The target is a DUF2188 domain-containing protein from Caulobacter.

Target sequence: MNKSLGERIVITVCRNEGLWAAEEAGVYFGASADKDIAKASAAKRARERMGQGHTCQIRISGEHGFAI

Starting antibody Fv, numbered sequentially along each chain: VH: EVQLVESGGGLVQPGGSLRLSCATSGFTFDDSLMSWVRQPPGKALEWLGFIRQGVMGGTTEYSASVKGRFSISRDNSQSILYLQMNTLRAEDSATYYCARERFSINALKYWGQGTSVTVSS VL: DIVMTQSPSSLAVSAGEKVTMSCKSSQSLFASAVGQNLLAWYQQKPGQSPKLLIYWASTRLSGVPDRFTGSGSGTDFTLTINGVQAEDLAVYYCKQNPRLMTFGGGTKLELK

Backbone model:
């Protein structure tokens, strides 16, 4: 594993404890029974981080991810 | 019903190594973020690191105090969390806890009873 | 890293009194992705493992008595025990979550 993502932010949507949530650097957010709500939360977060000058990748557990 | 049980503590010489285990039950271990936390006698709690669930690649993060000397691993088939401690020092003497974060509250909700490590100097 | 500073380091009170203890962080604990301050309070009674009391700065975990109140935001947080009881004898720790995790040094509560 890289000790740095080269300033690339990875946001992962995954199942956790029977719900869907997004995770960035150990912080979970956007928890929902609805996978699309968790995916929307990840996309919103990625746009915020890109606005701060980072590149982002969204990964979705069980699917192919996509970059923003 | 959620249980976390640490084992493998004991007496070890400085410079030595020790592996701790945390046996778990009563929850789906595979999708849990797991942490190690230690407490030297009479001192404060110190978070050491966590390991992500397997669907996240089982990646780890460490506190600066143990990075490079300690490593966290998991055996999802047996529901066991491990802490490998290398190059042990007297200041590593502590009770070691495993803990499970509840992601929906961003906090360590479940704790084991702890296992004691003494590094004799 | 985020430095967590708790004060006082210890205090002694009589049963039934109100106790206030402070936790300060070197950086804001507000996580915009969550919309919450990621600060938790833990109780550790003598000889026991830590027990979660409060998460998100002010939300009591189910089963925690309402005499425990968490407050504050950003960098300044307070745990208040309104009407201390004998079973509250413990060390209380705060912990931050947004930058990995860091515990404070603890506040030891003693009864006179």
């Amino acid at each position: 594993m890289n000790k740095s993502l080269g300033e690339r932010i990875v946001i992962t949507v995954c199942r956790n404890e029977g719900l869907w949530a997004a995770e960035e650097a150990g912080v979970y957010f956007g928890a929902s029974a609805d996978k699309d709500i968790a995916k929307a939360s990840a996309a919103k977060r990625a746009r915020e981080r890109m606005g701060q000058g980072h590149t982002c990748q969204i990964r979705i557990s069980g699917e192919h991810g996509f970059a923003i | 019903e959620v249980q976390l049980v640490e084992s493998g503590g004991g007496l070890v010489q400085p410079g030595g190594s020790l592996r701790l285990s945390c046996a778990t039950s009563g929850f789906t271990f595979d999708d849990s973020l797991m942490s190690w936390v230690r407490q030297p006698p009479g001192k404060a709690l110190e978070w050491l690191g966590f390991i992500r669930q397997g669907v996240m690649g089982g990646t780890t993060e460490y506190s600066a105090s143990v990075k490079g000397r300690f490593s966290i691993s998991r055996d999802n088939s047996q529901s066991i969390l491990y802490l490998q401690m290398n190059t042990l020092r007297a200041e590593d003497s502590a009770t070691y806890y495993c803990a499970r974060e509840r992601f929906s509250i961003n906090a360590l909700k479940y704790w084991g009873q702890g296992t004691s490590v003494t590094v004799s100097s | 890293d985020i430095v967590m500073t708790q004060s006082p380091s210890s205090l002694a009170v009589s049963a039934g009194e109100k106790v206030t203890m402070s936790c300060k962080s070197s950086q804001s604990l507000f996580a915009s992705a969550v919309g919450q301050n990621l600060l938790a309070w833990y109780q550790q009674k003598p000889g026991q493992s830590p027990k979660l009391l409060i998460y998100w700065a002010s939300t009591r975990l189910s089963g925690v008595p309402d005499r425990f109140t968490g407050s504050g935001s950003g960098t300044d947080f307070t745990l208040t025990i309104n009407g201390v009881q004998a079973e509250d004898l413990a060390v209380y720790y705060c912990k931050q979550n947004p930058r990995l995790m860091t515990f404070g040094g603890g506040t030891k509560l003693e009864l006179k």

The structures and binding effects described here are all model predictions, and none is an experimental finding.

We begin with VL Ala31Asp, in CDR-L1, and predicted affinity increases. The alanine has no lasting contact with the target, whereas the aspartate forms a salt bridge with Arg45 on a target helix. Giving that positive charge a partner is the likely benefit, although several VH contacts also rearrange. This variant becomes the current lead.

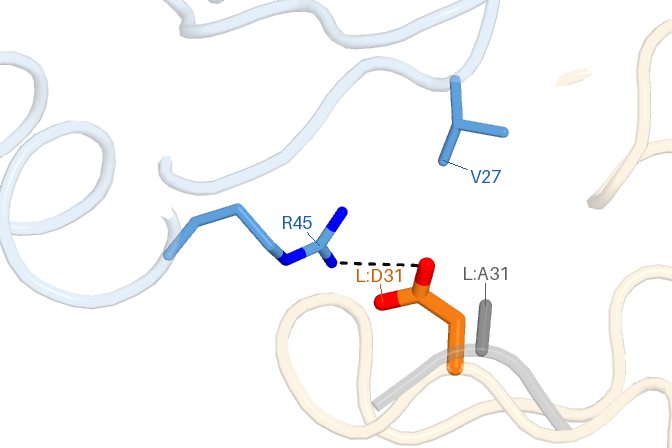
VL Ala31Asp is shown with target Val27 and Arg45, with the old side chain gray, the new one orange and target residues blue. Throughout, dashed lines are the polar contacts of just the one model drawn; some don't hold up in repeat predictions, and the text doesn't count them.

Next comes VH Met56Ile, in CDR-H2, which is predicted to strengthen binding. Methionine lies against target Thr12 and Cys14. Isoleucine keeps Thr12 and trades Cys14 for Arg59, Ile60 and Ser61. Its compact, branched side chain may settle against these neighboring strands more readily than a flexible methionine does. We carry it forward.

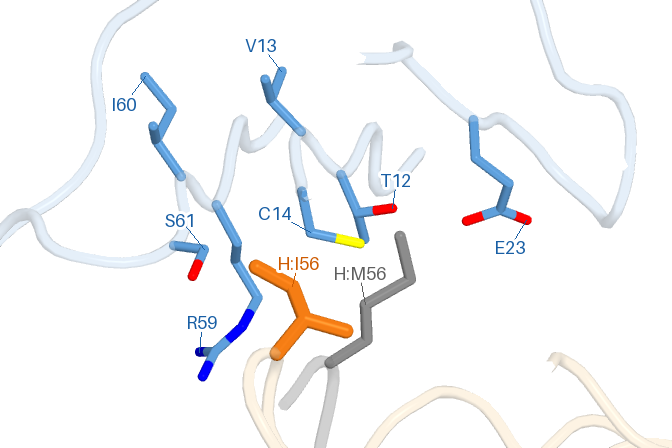
VH Met56Ile is shown with target Thr12, Cys14, Arg59, Ile60 and Ser61.

With VH Asp31Glu/Glu101Met, in CDR-H1 and CDR-H3, predicted affinity increases again. VH Asp31 only grazes target Asn16 and Glu17, while the longer glutamate reaches a salt bridge with target Arg15 and hydrogen bonds to the backbone of Glu17 and Gly18. At VH 101, both side chains rest on target Tyr28, but uncharged methionine plausibly suits the aromatic ring better. This variant cannot separate the two effects, and both replacements join the current lead.

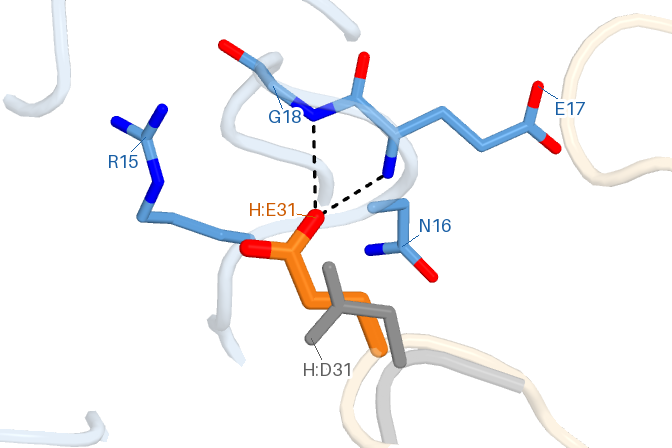
VH Asp31Glu is shown with target Arg15, Asn16, Glu17 and Gly18.

The same lengthening on the other chain, VL Asp31Glu, is predicted to weaken binding. Glutamate preserves the salt bridge with target Arg45 and adds contact with Val27, while VH Val55 loses touch with target Ser61. The contacts offer no clear explanation, though the shorter acid may hold the same charge pair with less flexibility to give up. Aspartate stays.

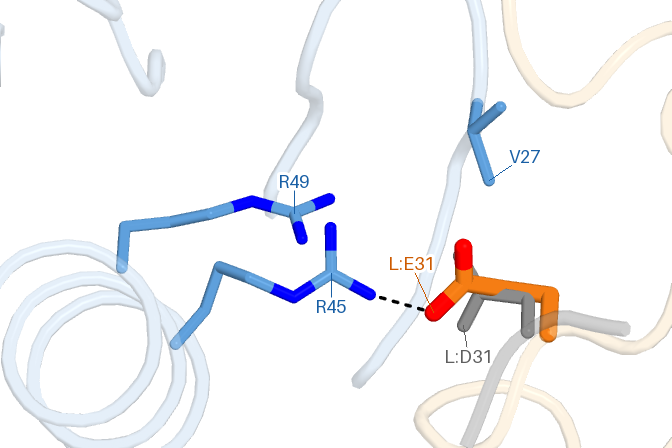
VL Asp31Glu is shown with target Val27, Arg45 and Arg49.

Turning to CDR-H3, VH Met101Glu/Arg102Gly is less likely to bind, by the model. The restored glutamate only brushes target Gly26 and Tyr28, where methionine sat against the ring. Glycine gives up the arginine's salt bridge with target Glu17 and makes no stable contact of its own. Either loss could matter, as could the added flexibility in the loop. We keep the current lead.

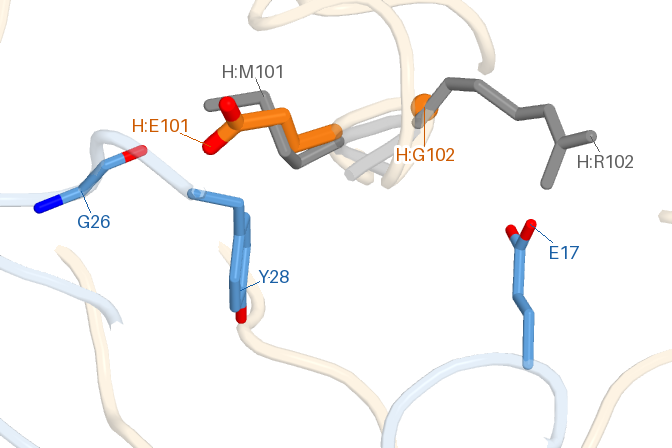
VH Met101Glu/Arg102Gly is shown with target Glu17, Gly26 and Tyr28.

For VH Phe50Val/Phe103Ser, predicted affinity decreases sharply. VH Phe50, in CDR-H2, covers the target loop at Ala25 and Gly26, which valine no longer reaches. VH Phe103, in CDR-H3, spreads across target Asn16, Glu17, Leu19, Ala21 and Tyr28. Serine hydrogen bonds to Asn16 and Glu17 and still meets Tyr28, but leaves Leu19 and Ala21 behind. The new polar bonds apparently cannot make up for the lost nonpolar surface, although we cannot say which ring matters more. Both phenylalanines remain.

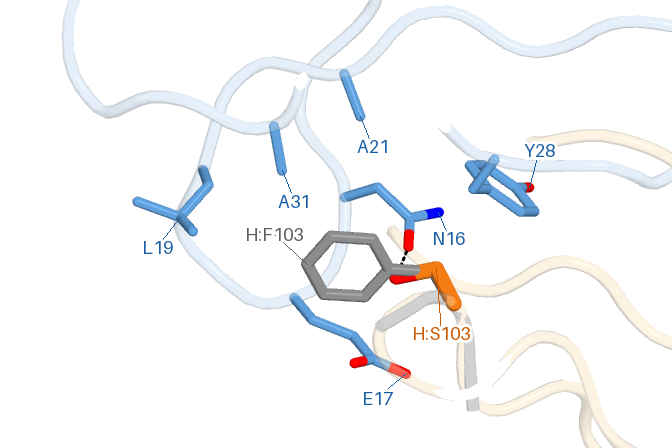
VH Phe103Ser is shown with target Asn16, Glu17, Leu19, Ala21 and Tyr28.

VH Gln53Ser, in CDR-H2, leaves predicted affinity essentially unchanged. Glutamine touches target Cys14 and hydrogen bonds to Asn16 and Tyr28. Serine retains only a faint contact with Cys14, which VH Val55 now meets as well. The glutamine's hydrogen bonds therefore seem to add little, perhaps because water serves those groups equally well. The current lead stands.

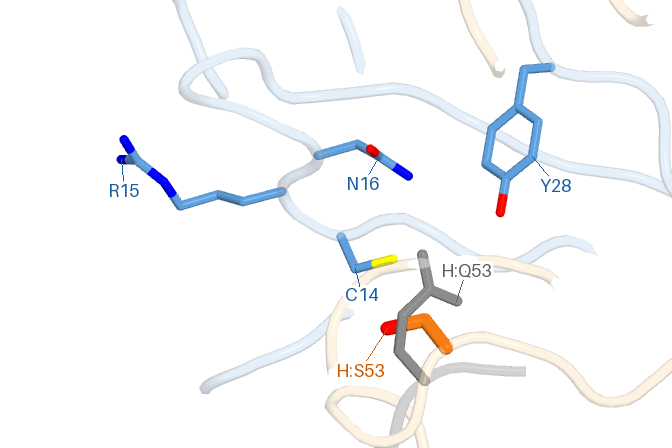
VH Gln53Ser is shown with target Cys14, Asn16 and Tyr28.

Now we combine VH Asn106Arg with VL Pro98Arg, one in each CDR3, and the pair is predicted to weaken binding greatly. VH Arg106 keeps the asparagine's hydrogen bond to the target Tyr28 backbone but loses its close fit against Val27 and Tyr28. VL Arg98, like proline, hardly engages the target, and neighboring VL Asn97 loses its bond to the target Gly26 backbone. Neither arginine finds a salt bridge, so bulk and unpaired charge may be the problem. Neither is kept.

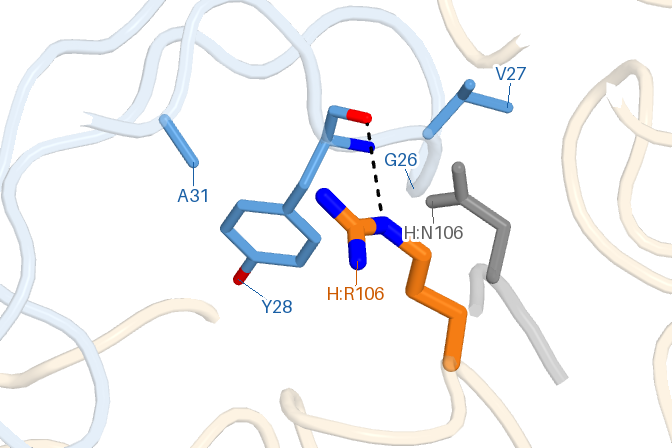
VH Asn106Arg is shown with target Gly26, Val27, Tyr28 and Ala31.

Back in CDR-H2, VH Phe50Pro/Arg52Lys makes binding less likely, by the model. Lysine maintains the arginine's contact and salt bridge with target Glu23, but proline abandons target Ala25 and Gly26. That echoes the earlier valine and suggests the ring at VH 50 is useful, though neither variant tests it alone. Proline may also distort the backbone. We set this pair aside.

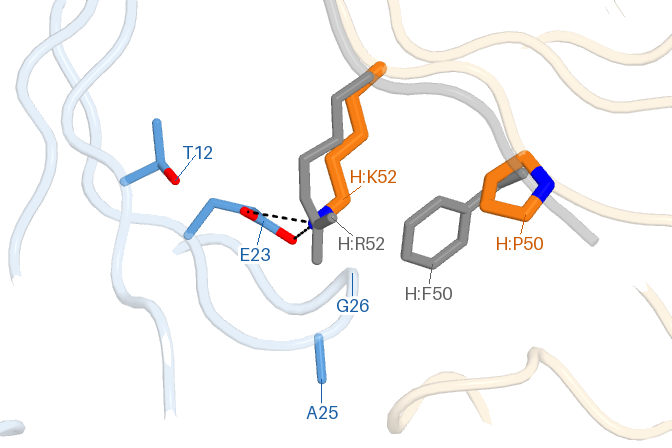
VH Phe50Pro/Arg52Lys is shown with target Glu23, Ala25 and Gly26.

VL Leu38His/Leu100Gly brings a large decrease in predicted affinity. In CDR-L1, histidine still meets target Val27, but presents a more polar surface than leucine. In CDR-L3, VL Leu100 rests against target Ala25 and shares a backbone hydrogen bond with it, and glycine retains hardly any of that contact. The bond from VL Asn97 to target Gly26 also disappears. A side chain at VL 100 may help hold the backbone in place, though histidine could share the blame. Both leucines stay.

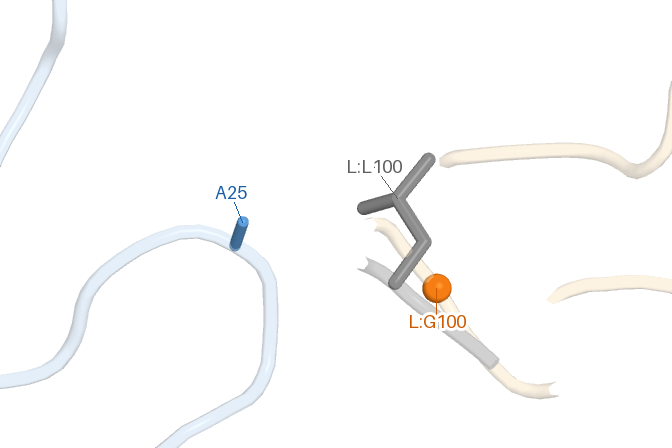
VL Leu100Gly is shown with target Ala25.

The next variant, VH Ile56Tyr/Asn106Met, is far less likely to bind, by the model. Tyrosine loses the isoleucine's contact with target Cys14 but gains hydrogen bonds to the backbone of Arg59, Ile60 and Ser61. Methionine preserves contact with target Val27 and Tyr28, yet its side chain cannot supply the asparagine's bond to the Tyr28 backbone. That missing bond or the tyrosine's bulk could be responsible, and the new bonds evidently do not compensate. The current lead is unchanged.

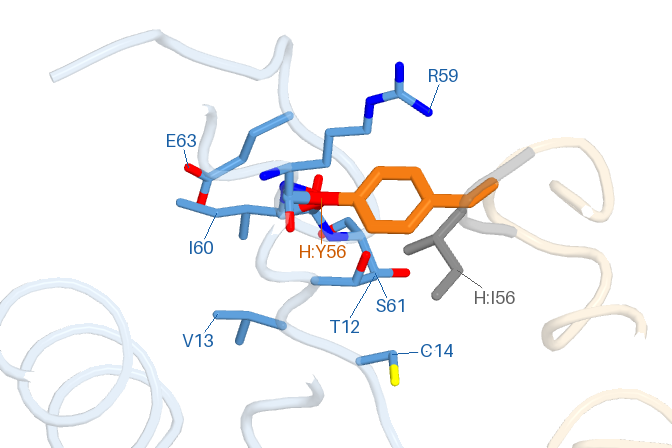
VH Ile56Tyr is shown with target Thr12, Cys14, Arg59, Ile60 and Ser61.

Pairing VH Gln53Pro with VL Pro98Gly is predicted to strengthen binding. VH Pro53 stays against target Cys14 and sheds the glutamine's hydrogen bonds, which already looked dispensable. Nearby, VH Val55 gains contact with target Cys14 and a backbone hydrogen bond to Ser61. VL 98 remains only lightly engaged. Proline may steady CDR-H2 in a useful shape, or glycine may let CDR-L3 relax, and we cannot tell these apart. This variant becomes the current lead.

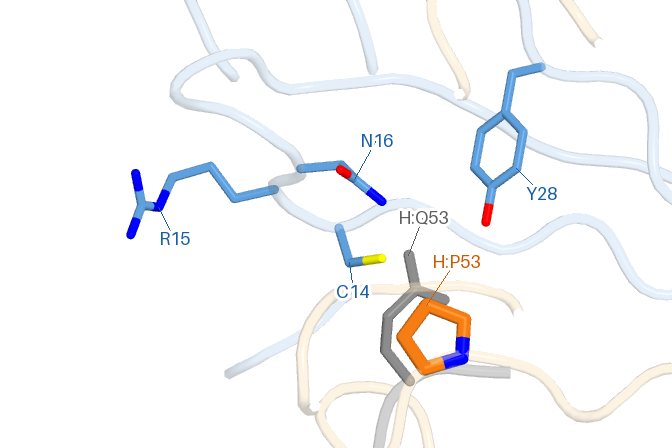
VH Gln53Pro is shown with target Cys14, Asn16 and Tyr28.

VL Ala33Ser, in CDR-L1, has no appreciable effect on predicted affinity. Serine keeps the alanine's contact with target Phe29 and adds a hydrogen bond to Arg45, while VL Val34 slips away from Phe29. The gain and loss may cancel, or an arginine already paired with VL Asp31 may benefit little from another partner. We retain alanine.

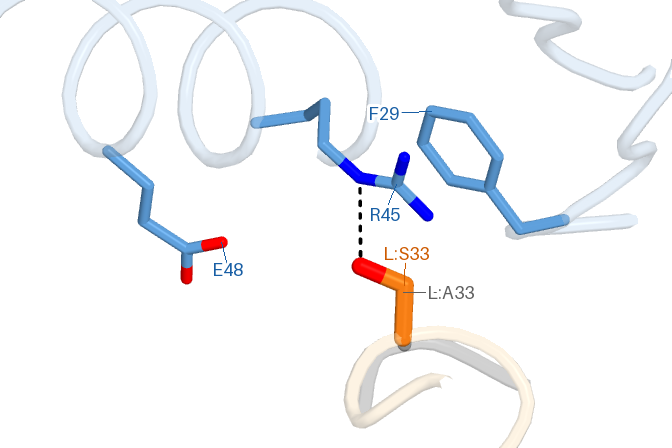
VL Ala33Ser is shown with target Phe29, Arg45 and Glu48.

With VL Leu100Tyr, the model finds binding neither more nor less likely. Tyrosine reproduces both the leucine's contact with target Ala25 and its backbone hydrogen bond. Set beside the glycine variant, this suggests that the position needs some bulk but tolerates different shapes. Leucine stays in the current lead.

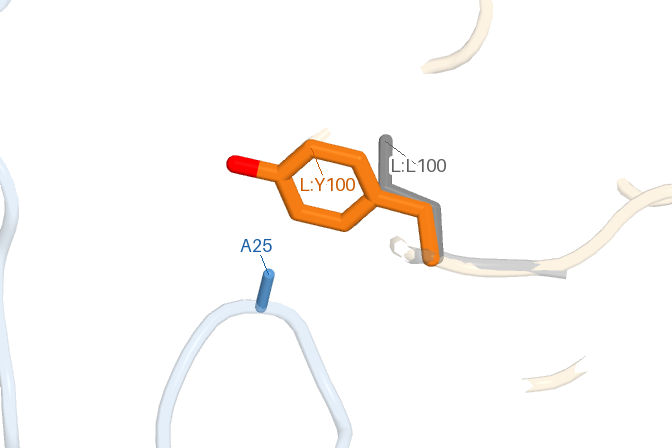
VL Leu100Tyr is shown with target Ala25.

The reversal VH Glu31Asp also leaves predicted affinity level. In the current lead, glutamate touches target Arg15 without the earlier salt bridge. Aspartate instead contacts target Asn16 and hydrogen bonds to the Glu17 backbone. Either acid seems to serve, which hints that VH Met101 drove the earlier paired gain, although the surrounding design has since changed. We keep glutamate.

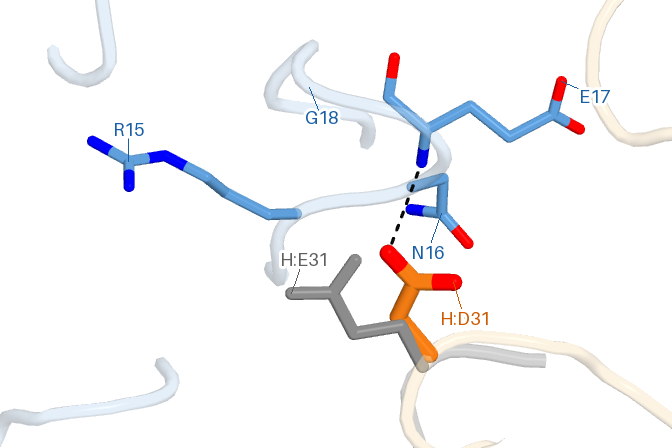
VH Glu31Asp is shown with target Arg15, Asn16 and Glu17.

When we try VH Glu31Tyr/Ile56Leu, predicted affinity decreases steeply. Tyrosine exchanges the contact with target Arg15 for a backbone hydrogen bond to Asn16. Leucine keeps target Thr12 and Cys14 but turns from Arg59, Ile60 and Ser61 toward Glu23 and Tyr28. VH Pro53, Phe103 and Asn106 also lose contacts. Branching close to the backbone may be what suits VH 56, but the tyrosine could equally be unsettling the interface. Neither replacement goes forward.

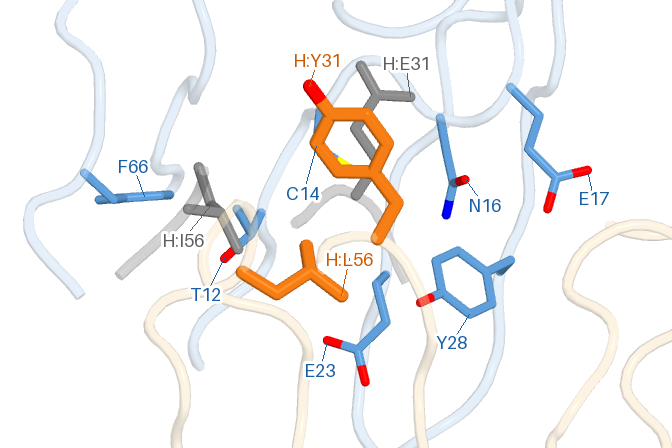
VH Glu31Tyr/Ile56Leu is shown with target Thr12, Cys14, Asn16, Glu23 and Tyr28.

VL Ser32Arg, in CDR-L1, is predicted to make no real difference to binding. Serine only skims Glu48 on the target helix, and so does arginine. The opposite charges form no salt bridge, presumably because the side chain stays mostly in solvent. Serine remains.

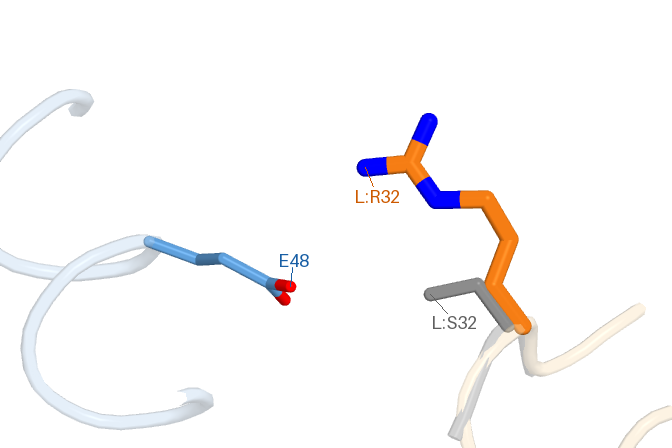
VL Ser32Arg is shown with target Glu48.

The best design overall therefore carries VH Asp31Glu/Gln53Pro/Met56Ile/Glu101Met and VL Ala31Asp/Pro98Gly. It is predicted to bind far more strongly than the starting Fv, and the model is confident in its interface.

Final design: VH: EVQLVESGGGLVQPGGSLRLSCATSGFTFDESLMSWVRQPPGKALEWLGFIRPGVIGGTTEYSASVKGRFSISRDNSQSILYLQMNTLRAEDSATYYCARMRFSINALKYWGQGTSVTVSS VL: DIVMTQSPSSLAVSAGEKVTMSCKSSQSLFDSAVGQNLLAWYQQKPGQSPKLLIYWASTRLSGVPDRFTGSGSGTDFTLTINGVQAEDLAVYYCKQNGRLMTFGGGTKLELK

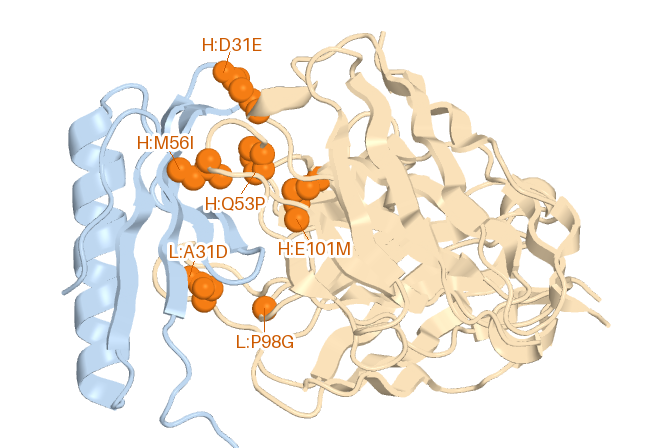
The final complex is shown with the target pale blue, the binder pale orange and the side chains that differ from the start as orange spheres.

So what does this target want from a binder? The predictions favor nonpolar coverage of its strands and the loop at Ala25 and Gly26. VH Phe103 spans target Leu19, Ala21 and Tyr28, with VH Leu33 and Met101 also against Tyr28. VH Phe50 and a sizeable side chain at VL 100, leucine or tyrosine, cover the loop, while VL Leu38 meets target Val27. Isoleucine is favored at VH 56, facing target Thr12, Cys14 and Arg59 through Ser61, with VH Pro53 and Val55 alongside.

Around that surface, the predictions favor well-placed polar partners: a short acid at VL 31 for target Arg45, positive charge at VH 52 for Glu23, and arginines at VH 100 and 102 for Glu17. VH Asn106 and VL Asn97 and Leu100 bond to the target backbone between Ala25 and Tyr28. VH 31 accepts either acid, and VL 32 and 33 tolerate the replacements tried.

The predictions argue against shrinking the large nonpolar side chains, introducing arginines without an acidic partner, and replacing VH Ile56 or Asn106, though these warnings come from paired replacements and apply only tentatively to any single one. They also give little reason to pursue an extra hydrogen bond at the expense of a close nonpolar fit.